Target, a Knr4/Smi1-like domain-containing protein from Streptomycetaceae: MSVAESWSRVMSLLREHAPADHADLPGPATEQMLAAAEERMGISLHGDLRTWLLQNNLDLPEEDVDDDVMCCGFDGFPDEGSFFLGIRAMGRLYANHPLSGGSEWREEWIPFLSDRDGWMGKFIDARDGRIGRWFVGAPTVTGEYASLAHYVDSVAEMLTRIGAGDYPVCSVAEGRLVWS

Starting design, a 68-residue minibinder: SNYIALKKNSQKVIELKKKRAKKILKKAKNSGMSPEELEKIEKNLEKEIEKLEKFLAELIEEQKEKEQ

Backbone model:
Amino acid sequence: MSVAESWSRVMSLLREHAPADHADLPGPATEQMLAAAEERMGISLHGDLRTWLLQNNLDLPEEDVDDDVMCCGFDGFPDEGSFFLGIRAMGRLYANHPLSGGSEWREEWIPFLSDRDGWMGKFIDARDGRIGRWFVGAPTVTGEYASLAHYVDSVAEMLTRIGAGDYPVCSVAEGRLVWS
Amino acid sequence: SNYIALKKNSQKVIELKKKRAKKILKKAKNSGMSPEELEKIEKNLEKEIEKLEKFLAELIEEQKEKEQ
Repeated sequence: MSVAESWSRVMSLLREHAPADHADLPGPATEQMLAAAEERMGISLHGDLRTWLLQNNLDLPEEDVDDDVMCCGFDGFPDEGSFFLGIRAMGRLYANHPLSGGSEWREEWIPFLSDRDGWMGKFIDARDGRIGRWFVGAPTVTGEYASLAHYVDSVAEMLTRIGAGDYPVCSVAEGRLVWS
Repeated sequence: SNYIALKKNSQKVIELKKKRAKKILKKAKNSGMSPEELEKIEKNLEKEIEKLEKFLAELIEEQKEKEQ
């Protein structure tokens, strides 16, 4: 399944179970925005990452960005305290490297999910599209998922369980995901 | 004064960072990391918070000197 198809499924599930959260999501990036991001980062984005950002560029509005954090995104999605990164947050974290010890970070690793401080998250390898993860101070894990679509499918499975009331740390209230 | 406000806000930022660090350590534990990996994560989180504490302390002292 392509990342576009997997993300469309996530959007349908979010619209069904958490419509207020779905309504708040930022829209797509433009090709011009992606080209500018590639120039600033000095690396081409993997095709899956490009395709995903053309569906939704999940940056927060400027007025909602806290000055004291490494990156900001639409909080509480896909996980408590972690969020998908839009182009601005992604570029900032990429330029500053996640706080994993620095010496382990490879230039082909582009973060697409992080906590507010850049202490943990997930990245896509720009060369092969595989998904890895980091935690500050720990050895980086590569190949946690075979592709971005595989990771996004796991988010769709989570939302299916939440909608069925079968996910103990997250429920739905007033059209929003509520983490406990 | 401005340096007093800066000091008070800095204390709130540090407290918030400490709370978030505890959540990161909990997520690492739930990810099945070894005790050795958890120790490294905890030490690095403490190091990052200590670096921020030092930076903010220097900033507060600089602001205090400017107001005197």

The site on the target takes in strand residues Met120, Arg133 and Phe135, plus the loop stretches Asp68–Val69, Asp79–Ser82, Asp115–Asp117, Trp119 and Val136–Pro139. The binder meets it with two helices and the loop between them. All structures and binding outcomes here are computed, not measured. Each mutant is built on the best design so far, the current lead, and compared with it.

The Ala28Met mutant is predicted to associate with the target far less readily than the starting design. The binder's Ala28, on helix 1, rests against the target's Phe135, and with methionine there the complex has no reliable placement. The likely reason is that a gap suited to a methyl group cannot take a long side chain.

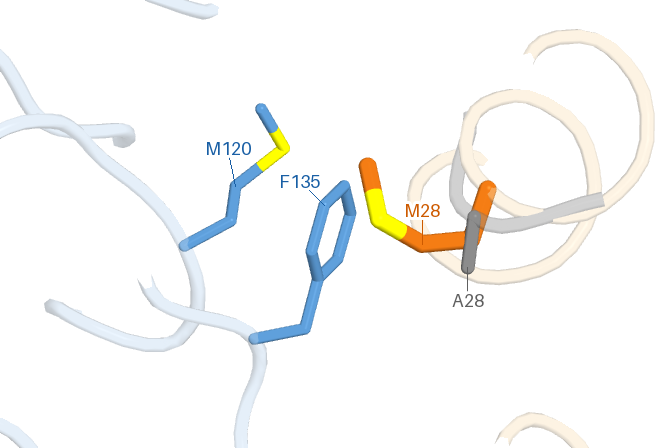
Ala28Met laid onto the earlier design's pose near the target's Met120 and Phe135, with the old side chain gray, the new one orange and target residues blue. Each close-up shows one of several predicted models, with close polar atoms joined by dashes; some don't hold up in repeat predictions, and the text doesn't count them.

What Ile24Phe+Ala28Gly+Glu48Lys does to predicted binding is reduce it sharply, leaving no dependable pose. In the current lead, Ile24 on helix 1 sits against the target's Asp115, Trp119 and Met120, and Glu48 on helix 2 touches the target's Leu99. A bulky ring, a helix-loosening glycine and a charge reversal could each hurt, and their effects can't be separated here.

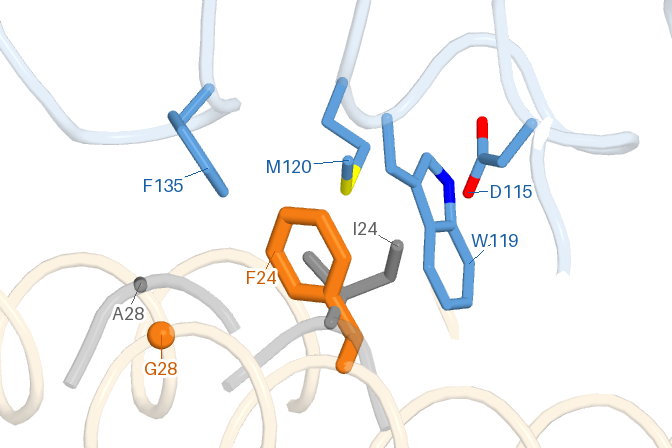
Ile24Phe and Ala28Gly, with the target's Asp115, Trp119, Met120 and Phe135.

With Glu48Phe, modelled binding deteriorates badly. Since the glutamate lies against the target's Leu99, a hydrophobic replacement sounds reasonable, yet the mutant finds no convincing way to dock. Perhaps this spot favors a polar group or lacks room for a rigid ring.

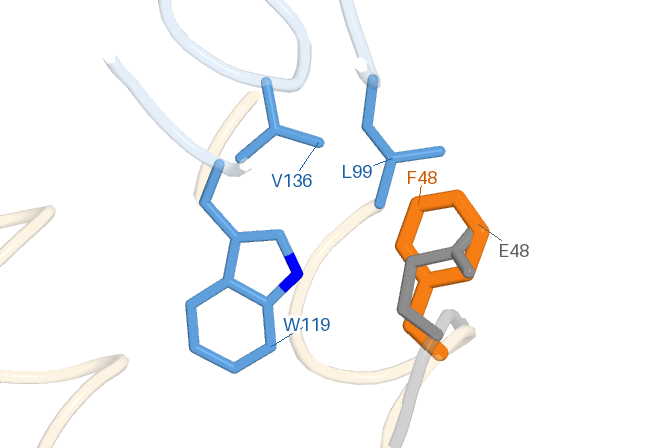
Glu48Phe, with the target's Leu99, Trp119 and Val136.

Put simply, Ala21Leu is expected to make the binder stick much less tightly. Ala21 on helix 1 lies against the target's Trp119, and the leucine version has no well-defined bound position. Extra bulk probably keeps the helix from settling close to the indole ring.

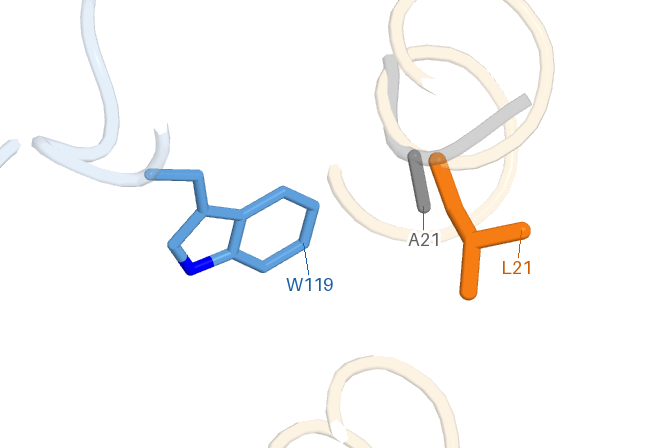
Ala21Leu beside the target's Trp119.

In the computational screen, Ala21Tyr+Lys23Tyr+Glu48Gln weakens binding. On helix 1, Tyr23 trades lysine's salt bridge with the target's Glu80 for hydrogen bonds to Asp79, Ser82 and the Gly81–Ser82 backbone, and it leans on Met120. The binder's Lys26 now pairs with Glu80, while its Lys27 loses a hydrogen bond to that residue's backbone. Gln48 meets the target's Trp119 instead of Leu99, but Tyr21 only grazes Trp119.

A large residue at 21 evidently need not abolish the pose, though it makes poor contact here. No one edit can be blamed, and the new hydrogen bonds do not add up to a better design.

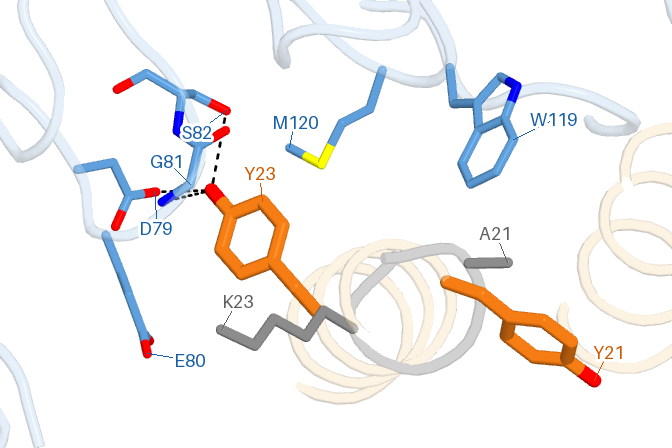
Lys23Tyr and Ala21Tyr, with the target's Asp79 to Ser82, Trp119 and Met120.

The Ala21Ser mutant is predicted to associate about as readily as the current lead. Serine keeps the contact with the target's Trp119, which suggests that small size matters more here than being strictly nonpolar. With nothing gained, alanine stays.

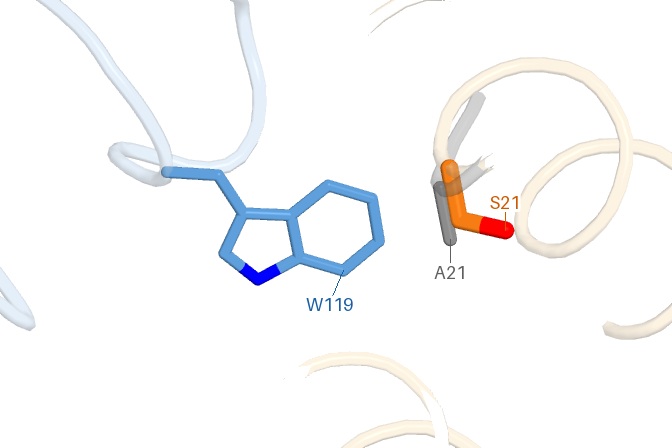
Ala21Ser beside the target's Trp119.

The computed effect of Leu45Gln is a steep drop in binding. Leu45 on helix 2 covers the target's Trp119 and Val136, and with glutamine no trustworthy pose emerges. The two side chains are broadly similar in size, so the probable cost is putting a polar amide against a greasy surface.

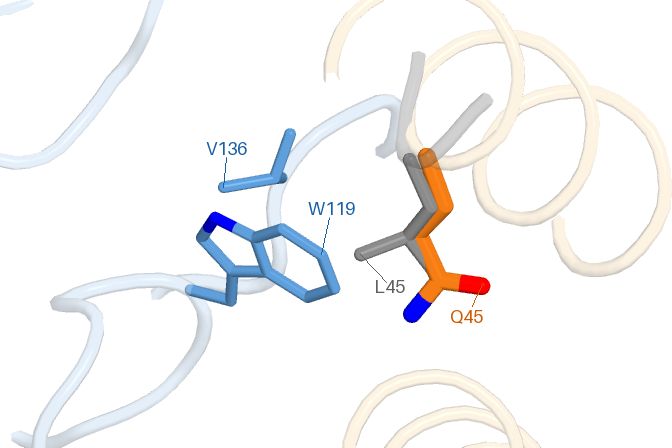
Leu45Gln, with the target's Trp119 and Val136.

With Ile49Val, predicted binding improves. Neither side chain at this helix 2 position makes steady contact with the target. Elsewhere, the binder's Glu48 gains contact with the target's Trp119, and its Ile41 loses touch with Val136. Removing a methylene group may let the helix settle differently, but the contacts don't really explain the gain. This mutant becomes the current lead.

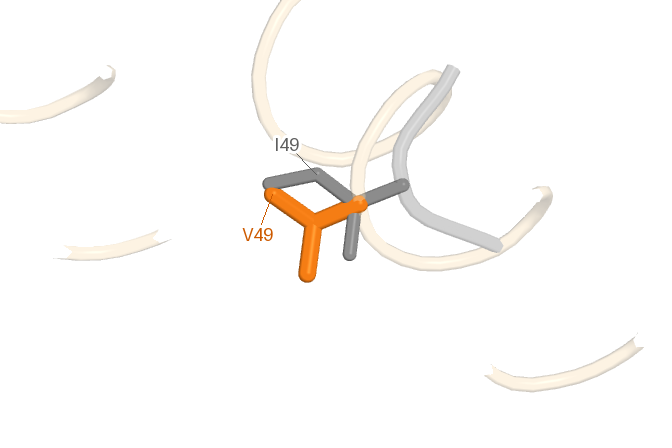
Ile49Val, with no target residue close enough to be drawn.

In short, Ile41Ala is expected to loosen the binder's grip greatly. Ile41 on helix 2 lies against the target's Phe135 and Ala138, and the alanine mutant cannot be placed with any certainty. A lone methyl group is presumably too short to fill that hydrophobic space.

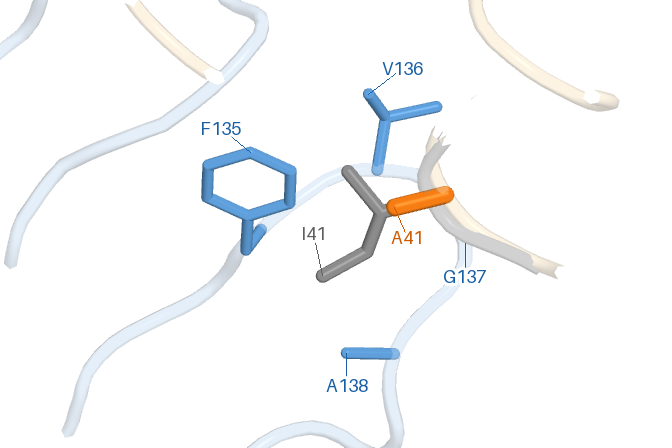
Ile41Ala, with the target's Phe135, Val136, Gly137 and Ala138.

The calculations have Ala21Ile+Ile24Tyr+Met33Leu weakening binding severely, with no settled pose. The edits enlarge two binder residues that face the target's Trp119 and change the loop methionine that touches its Phe135. Crowding near the tryptophan would fit the Ala21Leu result, but none of these edits is tested alone.

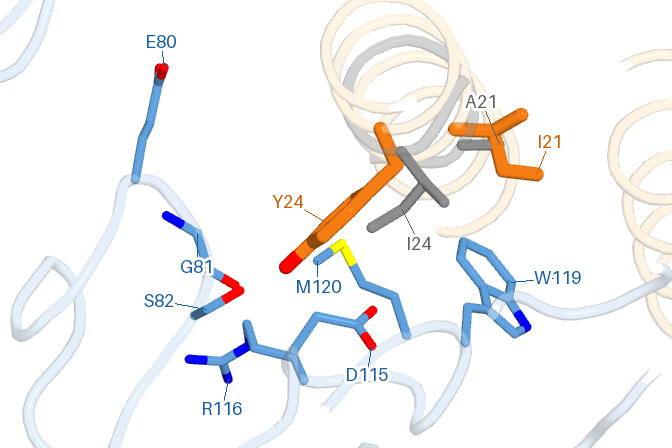
Ile24Tyr and Ala21Ile laid onto the earlier design's pose, with the target's Glu80 to Ser82, Asp115, Arg116, Trp119 and Met120.

The Glu48Asp mutant is predicted to associate more readily than the current lead. Aspartate keeps glutamate's contacts with the target's Leu99 and Trp119 and adds a hydrogen bond to Trp119. The binder's Val13 also reaches the target's Asp68, and its Ile41 reaches Gly137.

The shorter side chain plausibly holds its carboxylate where the tryptophan can donate a hydrogen bond, one that phenylalanine could not accept in this way. The current lead now carries Glu48Asp+Ile49Val.

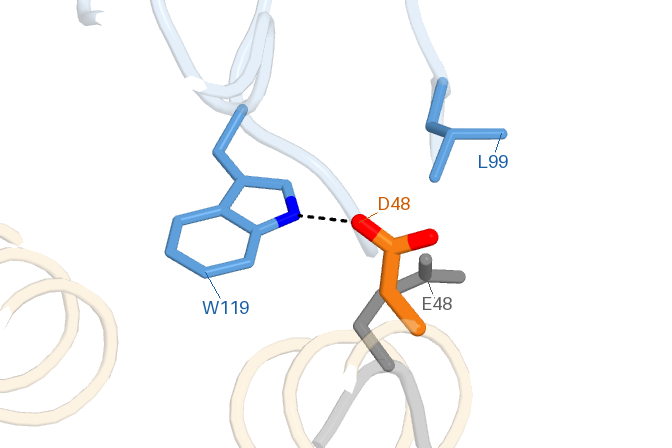
Glu48Asp, with the target's Leu99 and Trp119.

What Val13Arg+Lys17Phe+Ile24Val, all on helix 1, does to modelled binding is cut it heavily, and the binder shifts on the target. Arg13 hydrogen bonds to the backbone of the target's Asp68, while Phe17 stays against Trp119 but gives up lysine's salt bridge to Asp117. Where Ile24 met the target's Asp115, Trp119, Met120 and Phe135, Val24 only brushes the last two.

The binder's Arg20, Ile41 and Asp48 also lose their packing against the target's Arg116, Phe135 and Trp119, respectively. The missing salt bridge is a reasonable suspect, though this mutant can't establish that.

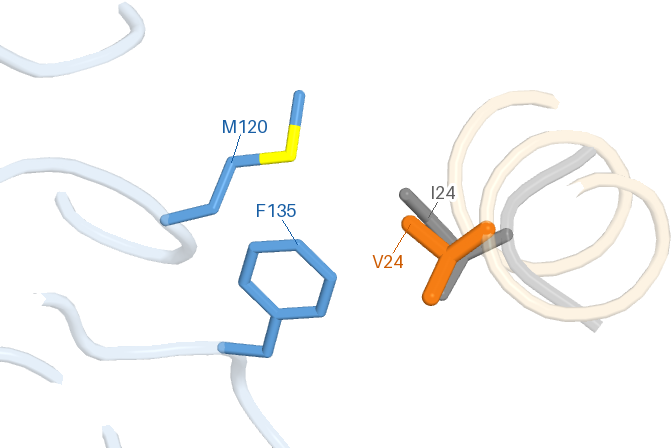
Ile24Val with the old binder laid onto the new pose, beside the target's Met120 and Phe135.

For Val13Asn+Ala28Tyr+Ile41Asn, computed binding falls steeply and no credible pose remains. Val13 had touched the target's Asp68, while Ala28 and Ile41 both met its Phe135. Bulk at 28 and lost hydrophobic surface at 41 echo Ala28Met and Ile41Ala, so either might be enough. The role of Asn13 is unknown.

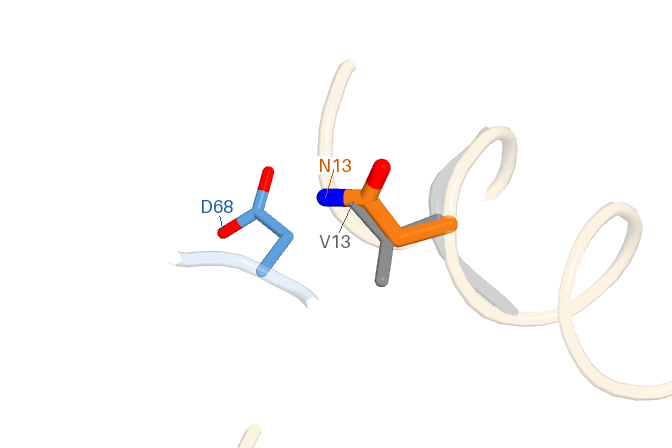
Val13Asn laid onto the earlier design's pose, beside the target's Asp68.

Put simply, Ile24Val+Ile41Val+Leu45Ile is expected to make the binder stick more tightly. Val24 keeps isoleucine's contacts with the target's Asp115, Trp119, Met120 and Phe135. Val41 holds Phe135 and Ala138 but lets go of Gly137, and Ile45 holds Trp119 but not Val136. Meanwhile the binder's Ser31 reaches the target's Phe135, its Val49 reaches Trp119, and its Lys23 forms a salt bridge with Glu80.

Compact, still hydrophobic side chains may let both helices sit closer, though the credit belongs to the set. Ile24Val also appears in the shifted mutant above, so an edit shouldn't be judged from one combination. All three edits join the current lead.

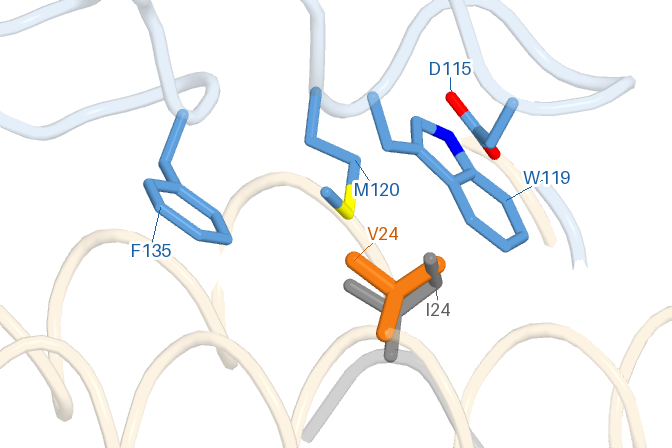
Ile24Val, with the target's Asp115, Trp119, Met120 and Phe135.

In the screen, Asn2Gln is predicted to leave binding essentially unchanged. The position is at the start of helix 1, and neither amide has a lasting contact with the target, so little effect makes sense. Asparagine stays.

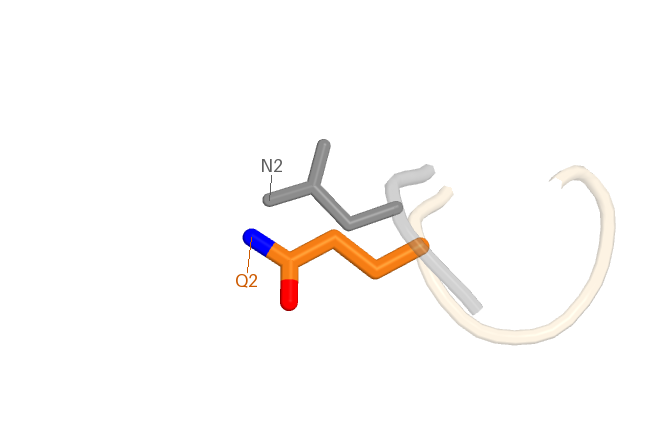
Asn2Gln, with no target residue close enough to be drawn.

The Lys27Arg mutant is modelled as associating about as readily as the current lead. Arginine on helix 1 preserves the salt bridge to the target's Asp79 and the contacts with Met120 and Phe135, but drops the hydrogen bond to the Glu80 backbone. Either long, positive side chain seems to serve, and lysine is kept.

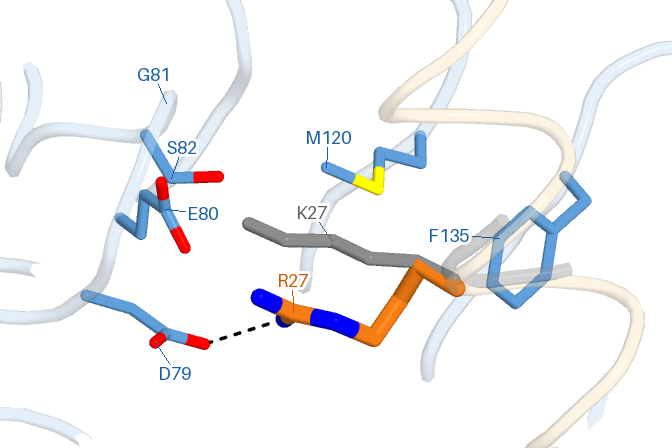
Lys27Arg, with the target's Asp79 to Ser82, Met120 and Phe135.

The best design overall carries Ile24Val+Ile41Val+Leu45Ile+Glu48Asp+Ile49Val. It is predicted to bind far better than the start, with a confidently modelled interface.

Final sequence: SNYIALKKNSQKVIELKKKRAKKVLKKAKNSGMSPEELEKVEKNIEKDVEKLEKFLAELIEEQKEKEQ

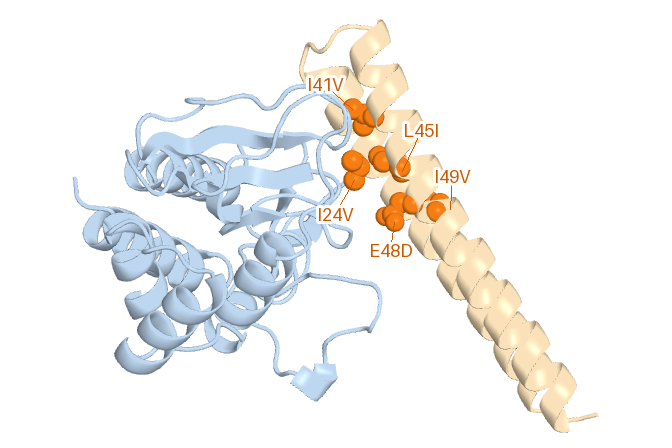
The whole final complex, with the target pale blue, the binder pale orange and the side chains that differ from the start as orange spheres.

What the predictions favor for this target is a close, compact fit around its Trp119 and Phe135. Against Trp119, that means a small residue at binder position 21 (alanine or serine), an aliphatic one at 45, and aspartate at 48 to accept a hydrogen bond, with valine at 49 alongside. Against Phe135, it means alanine at 28 and a branched hydrophobic residue at 41, with Ser31 and Met33 nearby. Valine at binder position 24 spans both aromatics and Met120, and is favored together with Val41 and Ile45.

Around that core, the best model meets the target's acidic loops with positive side chains from helix 1. The binder's Lys17 pairs with Asp117, Arg20 with Asp68 and Asp117, Lys23 with Glu80, and Lys27 with Asp79. Only position 27 is probed alone, and there arginine does about as well.

The predictions argue against leucine at 21, methionine at 28, alanine at 41, glutamine at 45 and phenylalanine at 48. Aromatics at 24 and the loss of Lys17 also look unfavorable, though only in combination with other edits. Every mutant that adds an aromatic ring fares worse, while the predicted gains come from modest trimming or reshaping that preserves each side chain's chemistry.